Student: What is the target, and where does the antibody sit on it?

Tutor: It is an EfeO-type cupredoxin-like domain-containing protein from Gammaproteobacteria, possibly just one domain of it. The site spans strands and loops, combining a cluster of glutamates with exposed hydrophobic side chains. All structures and outcomes here are computed predictions, and real binding may differ.

Student: The target sequence is: MGLIAGLSLGLSFPLHADNLPGFSLTAKDGRFLPEQIDIPAGQKVRLVVKNEGPGPEEFESSALNREKVILPGKSAEIFIGPLKPGTYDFYGEFHPQTARGRIVAR

The starting antibody Fv, numbered sequentially along each chain, is: VH: QVQLQQPGSELVRPGASVKLSCKASGYDFLWELMHWVKQRPGQGLEWIGNILPVVGYTNYNEKFKRKATLTVDTSSNTAYMELSSLTSEDSAVYFCTVKKLAYWGQGTSVTVSS VL: DVVMTQTPLSLPVSLGDQASISCRSSQSFINSFGLPLIHWYLQKPGQSPKLLIYKASKRDSGVPDRFSGSGSGTDFTLKISRVEAEDLGVYFCSQFMRIPATFGGGTKLEIK

The two are predicted to dock like this:
């Protein structure tokens, strides 16, 4: 069931032994899917970014102070927070017009 | 601190090729895009292309696709641009730049002698 | 390619004057998230460009607050509220929303 086609609930996986909520993001077709991920404010989370595209992509966010290139077919784990409630934009440098999204901490 | 070291000038003959270097330090060379930009007086700035050193992935401005070839030497943290079939139109200053065009080398002035 | 049209080409000023430089793009940069990758640079003679403003309106670290950027869509402006001698040089705008990246033709800020 890998069809989160441009709309995703930012699915929260069951907690690991370390009580760290996990979220998924896919880079494909020059876009990030989903374009919005809702996370809990005030706690650290794990974001797994998988690049399903044929070239490199980058998860970049000035608001989160994160910058990570993901090679084709690879995944990266990005740890975020604890964040204050708010909206934190991100984009991909390799497809700057289309590879964009936001993390909403609530 | 980011430093991009470029030779100051190159004098070359028409029809020849030249390979320009950009030696990088102060940042993660492998994982940052390296860009190249041409500047002729009165012609402004022109983006030539970029390269991701860790895998050698390149994107070129179509205008320069048959003129420029971008490569890297990861063992020396050095990026290269080879310009081929030189004409007077290629006389310019060529910059390398990184971090989304934020940090620039001092440029290499290429003069193609007639 | 996106054409960036920069005006004026030359901007003579006295020190202390306000200065305004315009950059107009041939394509709109409003997308679903509204984040324009429009940057402004200052290049002094014999030097490389230095970043002043990124994402249309954000000052780079260490850039004095007399520099400000604004705009959206196709129209972008760099303003200098009180020109100082160190501000003289050539200003460029750029876009990197679409490949290839493109630059404005430059504006020379110079003493009258």
């Amino acid at each position: 069931m890998g069809l989160i086609a441009g709309l995703s609930l930012g699915l929260s996986f069951p907690l690991h032994a370390d009580n760290l909520p996990g979220f998924s993001l896919t880079a494909k077709d020059g876009r990030f899917l989903p374009e919005q991920i809702d996370i809990p404010a005030g706690q650290k989370v794990r974001l797994v970014v998988k690049n399903e595209g044929p070239g490199p992509e980058e998860f970049e966010s000035s608001a989160l102070n994160r910058e990570k290139v993901i090679l084709p077919g690879k995944s990266a784990e990005i740890f975020i927070g604890p964040l204050k409630p708010g909206t934190y934009d991100f984009y991909g440098e390799f497809h700057p017009q289309t590879a964009r999204g936001r993390i909403v901490a609530r | 601190q980011v430093q991009l070291q470029q030779p100051g000038s190159e004098l070359v003959r028409p029809g020849a090729s030249v390979k320009l270097s950009c030696k990088a330090s102060g940042y993660d060379f492998l994982w940052e895009l390296m860009h190249w930009v041409k500047q002729r007086p009165g012609q402004g700035l022109e983006w030539i292309g970029n390269i991701l050193p860790v895998v050698g992935y390149t994107n070129y401005n179509e205008k320069f696709k048959r003129k420029a070839t971008l490569t890297v030497d990861t063992s020396s943290n050095t990026a290269y641009m080879e310009l081929s079939s030189l004409t007077s139109e290629d006389s310019a200053v060529y910059f390398c730049t990184v971090k989304k065009l934020a940090y620039w080398g001092q440029g290499t002035s290429v003069t193609v002698s007639s | 390619d996106v054409v960036m049209t920069q005006t004026p080409l030359s901007l003579p000023v006295s020190l202390g004057d306000q200065a305004s430089i315009s950059c107009r793009s041939s394509q709109s940069f409003i997308n679903s998230f509204g984040l324009p990758l429009i940057h402004w640079y200052l290049q002094k003679p014999g030097q490389s460009p230095k970043l002043l403003i990124y994402k249309a309106s954000k000052r780079d670290s260490g850039v004095p607050d007399r520099f400000s950027g604004s705009g959206s869509g196709t129209d972008f402006t760099l303003k200098i509220s009180r020109v100082e001698a160190e501000d003289l040089g050539v200003y460029f705008c750029s876009q990197f929303m679409r490949i290839p990246a493109t630059f404005g033709g430059g504006t020379k800020l110079e003493i009258k």

Does pairing heavy Trp31Tyr with light Leu35Ile weaken the interaction?

Tutor: No, the predicted interaction is essentially unaffected. In CDR-H1, tyrosine rests on target Val69 and Leu71 as tryptophan does, so either ring seems to serve. In CDR-L1, leucine has no steady contact, and isoleucine only grazes target Asp89 and Arg100. The starting design remains the current lead.

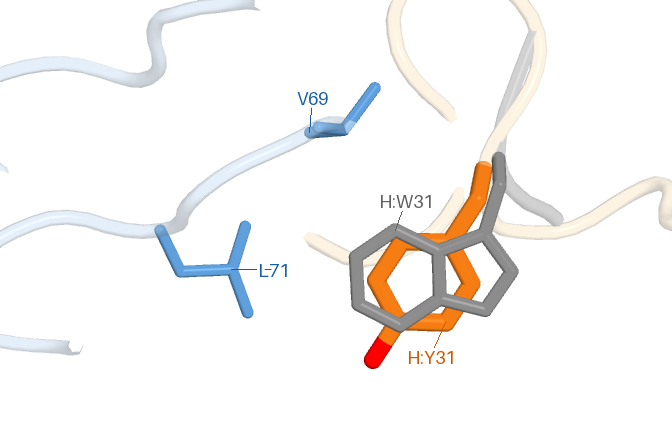
Heavy Trp31Tyr beside target Val69 and Leu71, with the old side chain gray, the new one orange and target residues blue. Only one of the repeated predictions is pictured each time, with dashes for its possible hydrogen bonds; only those that persist from model to model count as bonds in the text.

Student: True or false: with heavy Val55Ile and light Phe33Tyr, the antibody no longer binds as well.

Tutor: False; it is predicted to bind far better, and this mutant becomes the current lead. In CDR-H2, the longer isoleucine keeps target Leu71 and also reaches Pro56. In CDR-L1, tyrosine preserves the ring's packing against target Glu35, Arg100, Gly101 and Arg102, adding a hydrogen bond to Glu35 and a backbone hydrogen bond to Arg100. This mutant alone cannot divide the credit.

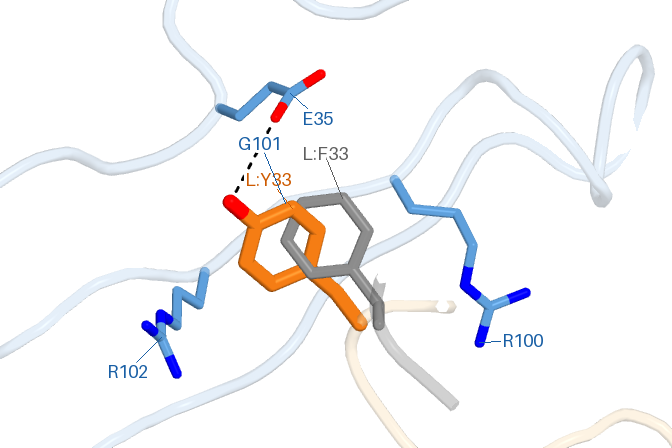
Light Phe33Tyr with target Glu35, Arg100, Gly101 and Arg102.

Student: How does heavy Tyr57His with light Leu37Lys look for binding?

Tutor: Very poor; predicted binding deteriorates sharply. In the current lead, heavy Tyr57 lies against target Gly55 and Pro56, and light Leu37 against target Tyr91 and Pro96. The mutant cannot be placed reliably, so its contacts are unknown. A smaller, more polar ring or a charge on a nonpolar patch could be responsible.

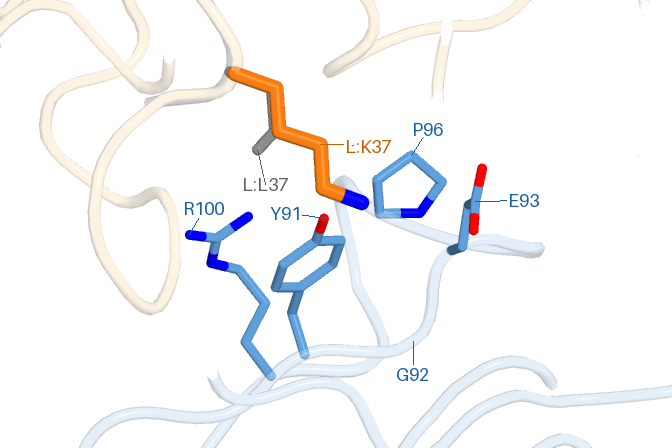
Light Leu37Lys laid onto the earlier design's pose, near target Tyr91, Glu93 and Pro96.

Student: True or false: the light Arg98Gln mutant would outperform the current lead.

Tutor: False, the two are expected to tie, so arginine stays. Glutamine at this CDR-L3 position still touches target Gln97 but loses the hydrogen bond to it, which suggests that bond contributes little.

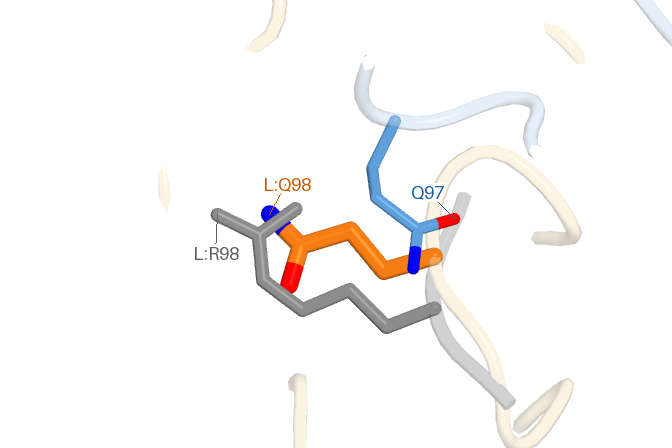
Light Arg98Gln beside target Gln97.

Student: Would the antibody bind better or worse after light Ile99Tyr?

Tutor: Better, by prediction, and the substitution is carried forward. Isoleucine in CDR-L3 only brushes target Phe94, whereas tyrosine settles against target Pro96, which light Leu37 stops touching. Aromatic rings often stack well on proline, which may explain the gain.

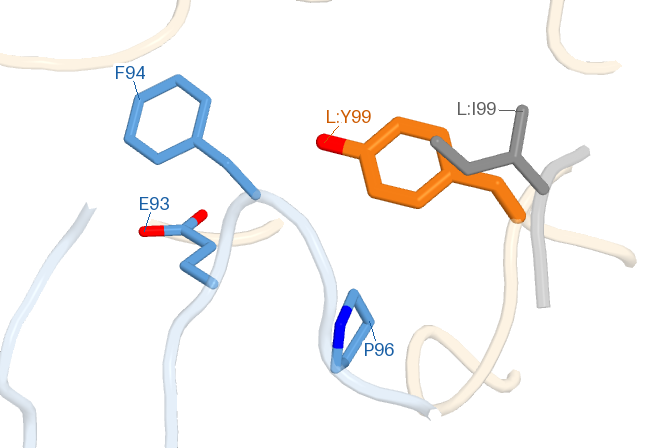
Light Ile99Tyr with target Glu93, Phe94 and Pro96.

Student: With that tyrosine next door, does light Arg98Gln weaken the interaction?

Tutor: No, modelled binding is again about the same. This time arginine simply rests against target Gln97, and glutamine makes the hydrogen bond. Both polar side chains appear acceptable, and the current lead keeps arginine.

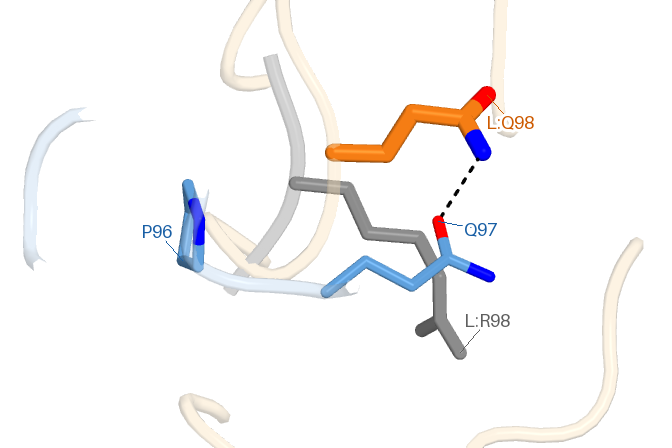
Light Arg98Gln with target Pro96 and Gln97.

Student: True or false: with light Ser32Ala, the antibody no longer binds as well as the current lead.

Tutor: False; it is expected to bind just as well. Serine in CDR-L1 contacts target Arg100, while alanine merely skims target Arg102. The hydroxyl seems dispensable, but removing it gains nothing, so serine stays.

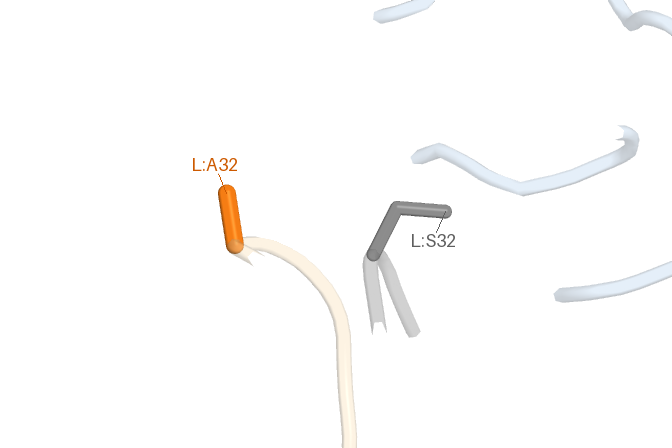
Light Ser32Ala, with the old binder laid onto the new pose and no target residue close enough to draw.

Student: How does heavy Leu52Pro look?

Tutor: Very poor, with a large predicted loss. Leucine in CDR-H2 nestles against target Pro56 and Phe94, and the mutant has no trustworthy placement to compare. Proline is shorter and constrains the backbone, so it may both remove packing and distort the loop.

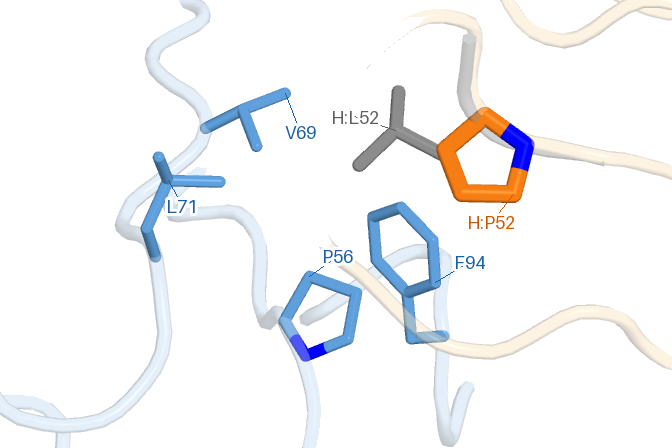
Heavy Leu52Pro laid onto the earlier design's pose, near target Pro56, Val69, Leu71 and Phe94.

Student: True or false: heavy Ile55Leu with light Tyr99Val would outperform the current lead.

Tutor: False, it is predicted to underperform by a wide margin. Heavy Ile55 covers target Pro56 and Leu71, and light Tyr99 meets target Pro96, but the mutant's pose is too uncertain to read. Altered branching, the missing ring or both could be the cause. Neither substitution is kept.

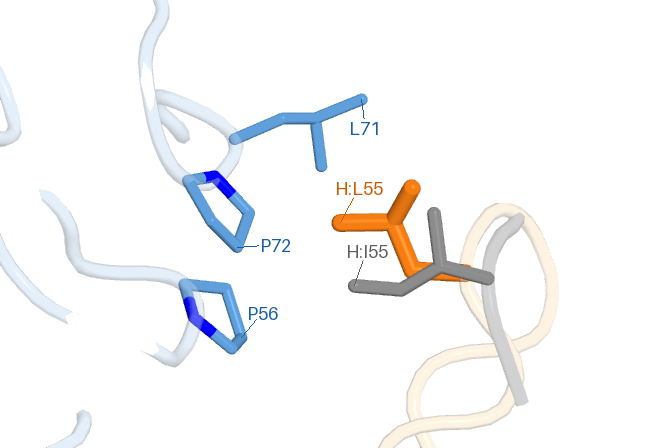
Heavy Ile55Leu laid onto the earlier design's pose, near target Pro56, Leu71 and Pro72.

Student: Would binding be better or worse after light Ser32Lys?

Tutor: Better in the prediction, making this the current lead. Lysine gives up serine's contact with target Arg100 and hardly reaches target Glu35, so its own contacts explain little, although the opposite charges may attract. The gain could be indirect: light Asn31 now leans on target Arg100, light Leu35 makes a backbone hydrogen bond to that arginine, and heavy Lys100 regains a salt bridge to target Glu58 seen in the starting design. Meanwhile, heavy Leu52 lets go of target Phe94, and light Tyr99 of target Pro96.

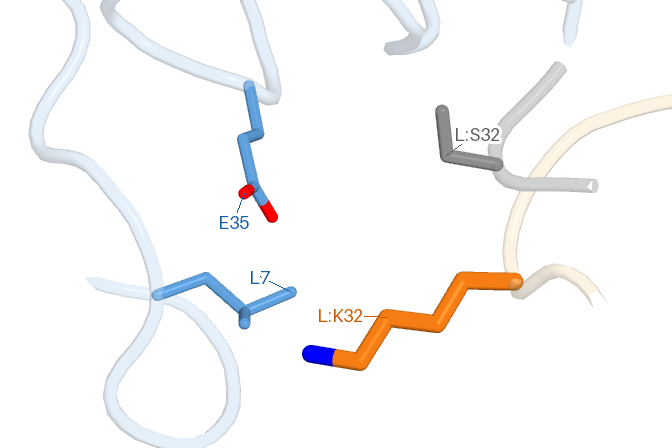
Light Ser32Lys near target Leu7 and Glu35, with the old binder laid onto the new pose.

Student: Does the reversion heavy Ile55Val weaken the interaction?

Tutor: No, computed binding hardly changes. Valine holds target Leu71 but loses Pro56. That suggests light Phe33Tyr supplies most of the gain from the earlier pair, though the surrounding sequence now differs. Isoleucine stays.

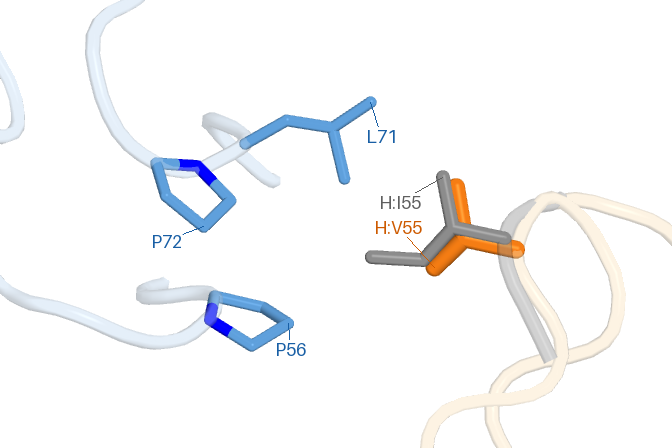
Heavy Ile55Val with target Pro56, Leu71 and Pro72.

Student: True or false: with light Gly34Gln, the antibody no longer binds as well.

Tutor: True, it is predicted to bind far less well. Glycine's backbone hydrogen-bonds to target Asp89. Glutamine instead touches target Tyr91 and bonds to the backbone of target Pro96, while light Tyr33 and Leu35 lose their backbone bonds to target Arg100. The new contacts apparently cannot repay the disturbance to CDR-L1.

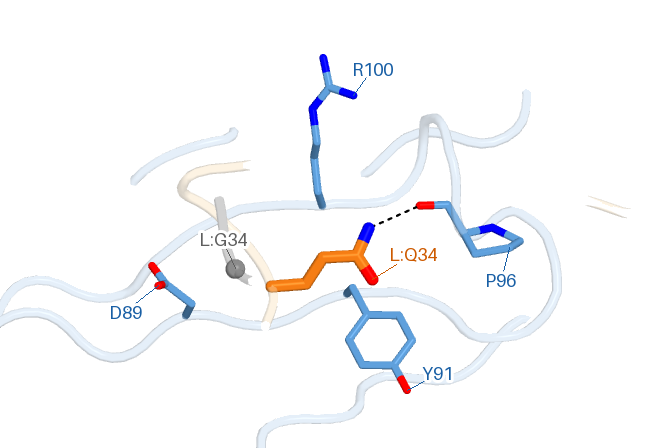
Light Gly34Gln with target Asp89, Tyr91, Pro96 and Arg100.

Student: How does light Gly34Asn look for binding?

Tutor: Poor; modelled binding deteriorates, though less than with glutamine. Asparagine finds no lasting contact, the bond to target Asp89 goes, and light Tyr33 again loses its backbone bond to target Arg100. Glycine is retained; its small size or flexibility probably lets this loop fit.

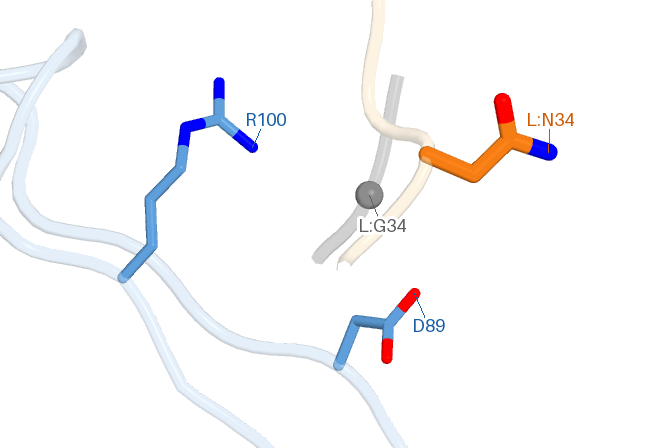
Light Gly34Asn with target Asp89 and Arg100.

Student: True or false: light Tyr33Arg would outperform the current lead.

Tutor: False, it is expected to underperform. Arginine lies against target Asp89, abandoning tyrosine's hydrogen bonds and its seat on target Glu35 and Arg100 through Arg102. A flexible positive side chain plausibly suits that arginine-flanked surface less than a neutral ring does.

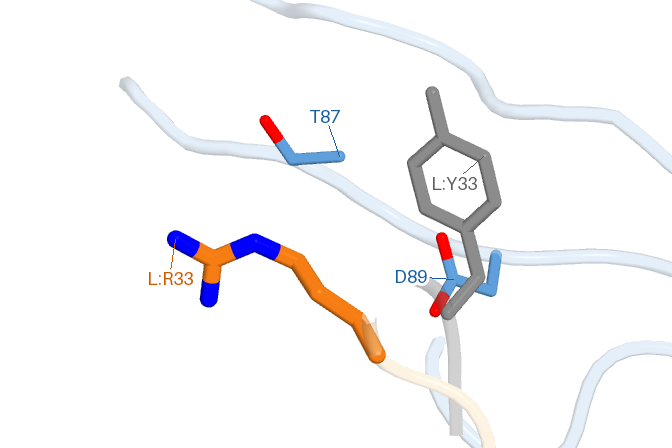
Light Tyr33Arg near target Thr87 and Asp89, with the old binder laid onto the new pose.

Student: Would the antibody bind better or worse after heavy Tyr57Gln?

Tutor: Worse, according to the prediction. Glutamine keeps target Pro56 but loses Gly55, and light Tyr99 comes away from target Phe94. A broad ring probably covers the glycine and proline better. The earlier histidine mutant fits this reading, although it carries another substitution.

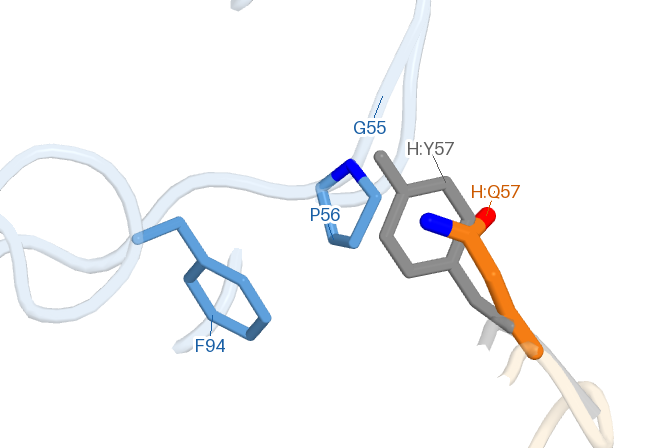
Heavy Tyr57Gln with target Gly55, Pro56 and Phe94.

Student: Which design comes out best overall?

Tutor: The one combining heavy Val55Ile with light Ser32Lys, Phe33Tyr and Ile99Tyr. It has a confidently modelled interface and is predicted to bind far better than the start. Its sequence is: VH: QVQLQQPGSELVRPGASVKLSCKASGYDFLWELMHWVKQRPGQGLEWIGNILPVIGYTNYNEKFKRKATLTVDTSSNTAYMELSSLTSEDSAVYFCTVKKLAYWGQGTSVTVSS VL: DVVMTQTPLSLPVSLGDQASISCRSSQSFINKYGLPLIHWYLQKPGQSPKLLIYKASKRDSGVPDRFSGSGSGTDFTLKISRVEAEDLGVYFCSQFMRYPATFGGGTKLEIK

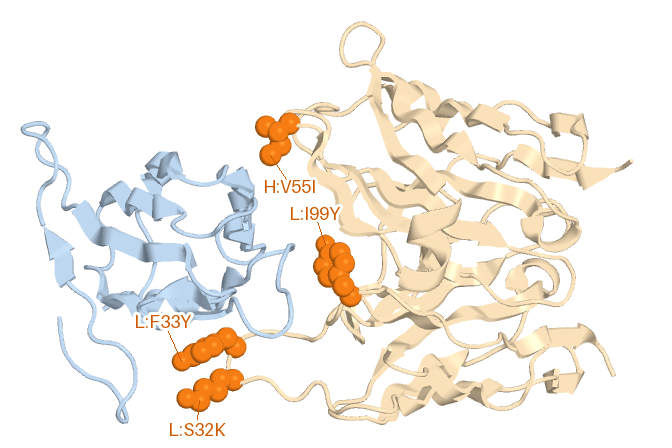
The whole final complex, with the target pale blue, the binder pale orange and side chains that differ from the start as orange spheres.

Student: What does this target want from a binder?

Tutor: The predictions favor a closely fitted CDR-L1, with light Tyr33 against target Glu35 and Arg100 through Arg102, and light Gly34 allowing backbone bonds to target Asp89 and Arg100. They also prefer lysine at light 32, for less certain reasons, and tyrosine at light 99, near target Phe94 and Pro96.

On the heavy chain, they favor nonpolar cover for target Pro56, Val69 and Leu71: an aromatic ring at heavy 31, leucine at 52, isoleucine or valine at 55, and tyrosine at 57. Heavy Lys100 pairs with target Glu58, Glu60, Glu67 and Glu93, so its positive charge looks important, though no mutant tests it. Light 98 accepts arginine or glutamine.

They argue against amide side chains at light 34, arginine at light 33, proline at heavy 52 and glutamine at heavy 57. Heavy His57 with light Lys37, and heavy Leu55 with light Val99, are disfavored as pairs, with the individual effects unresolved.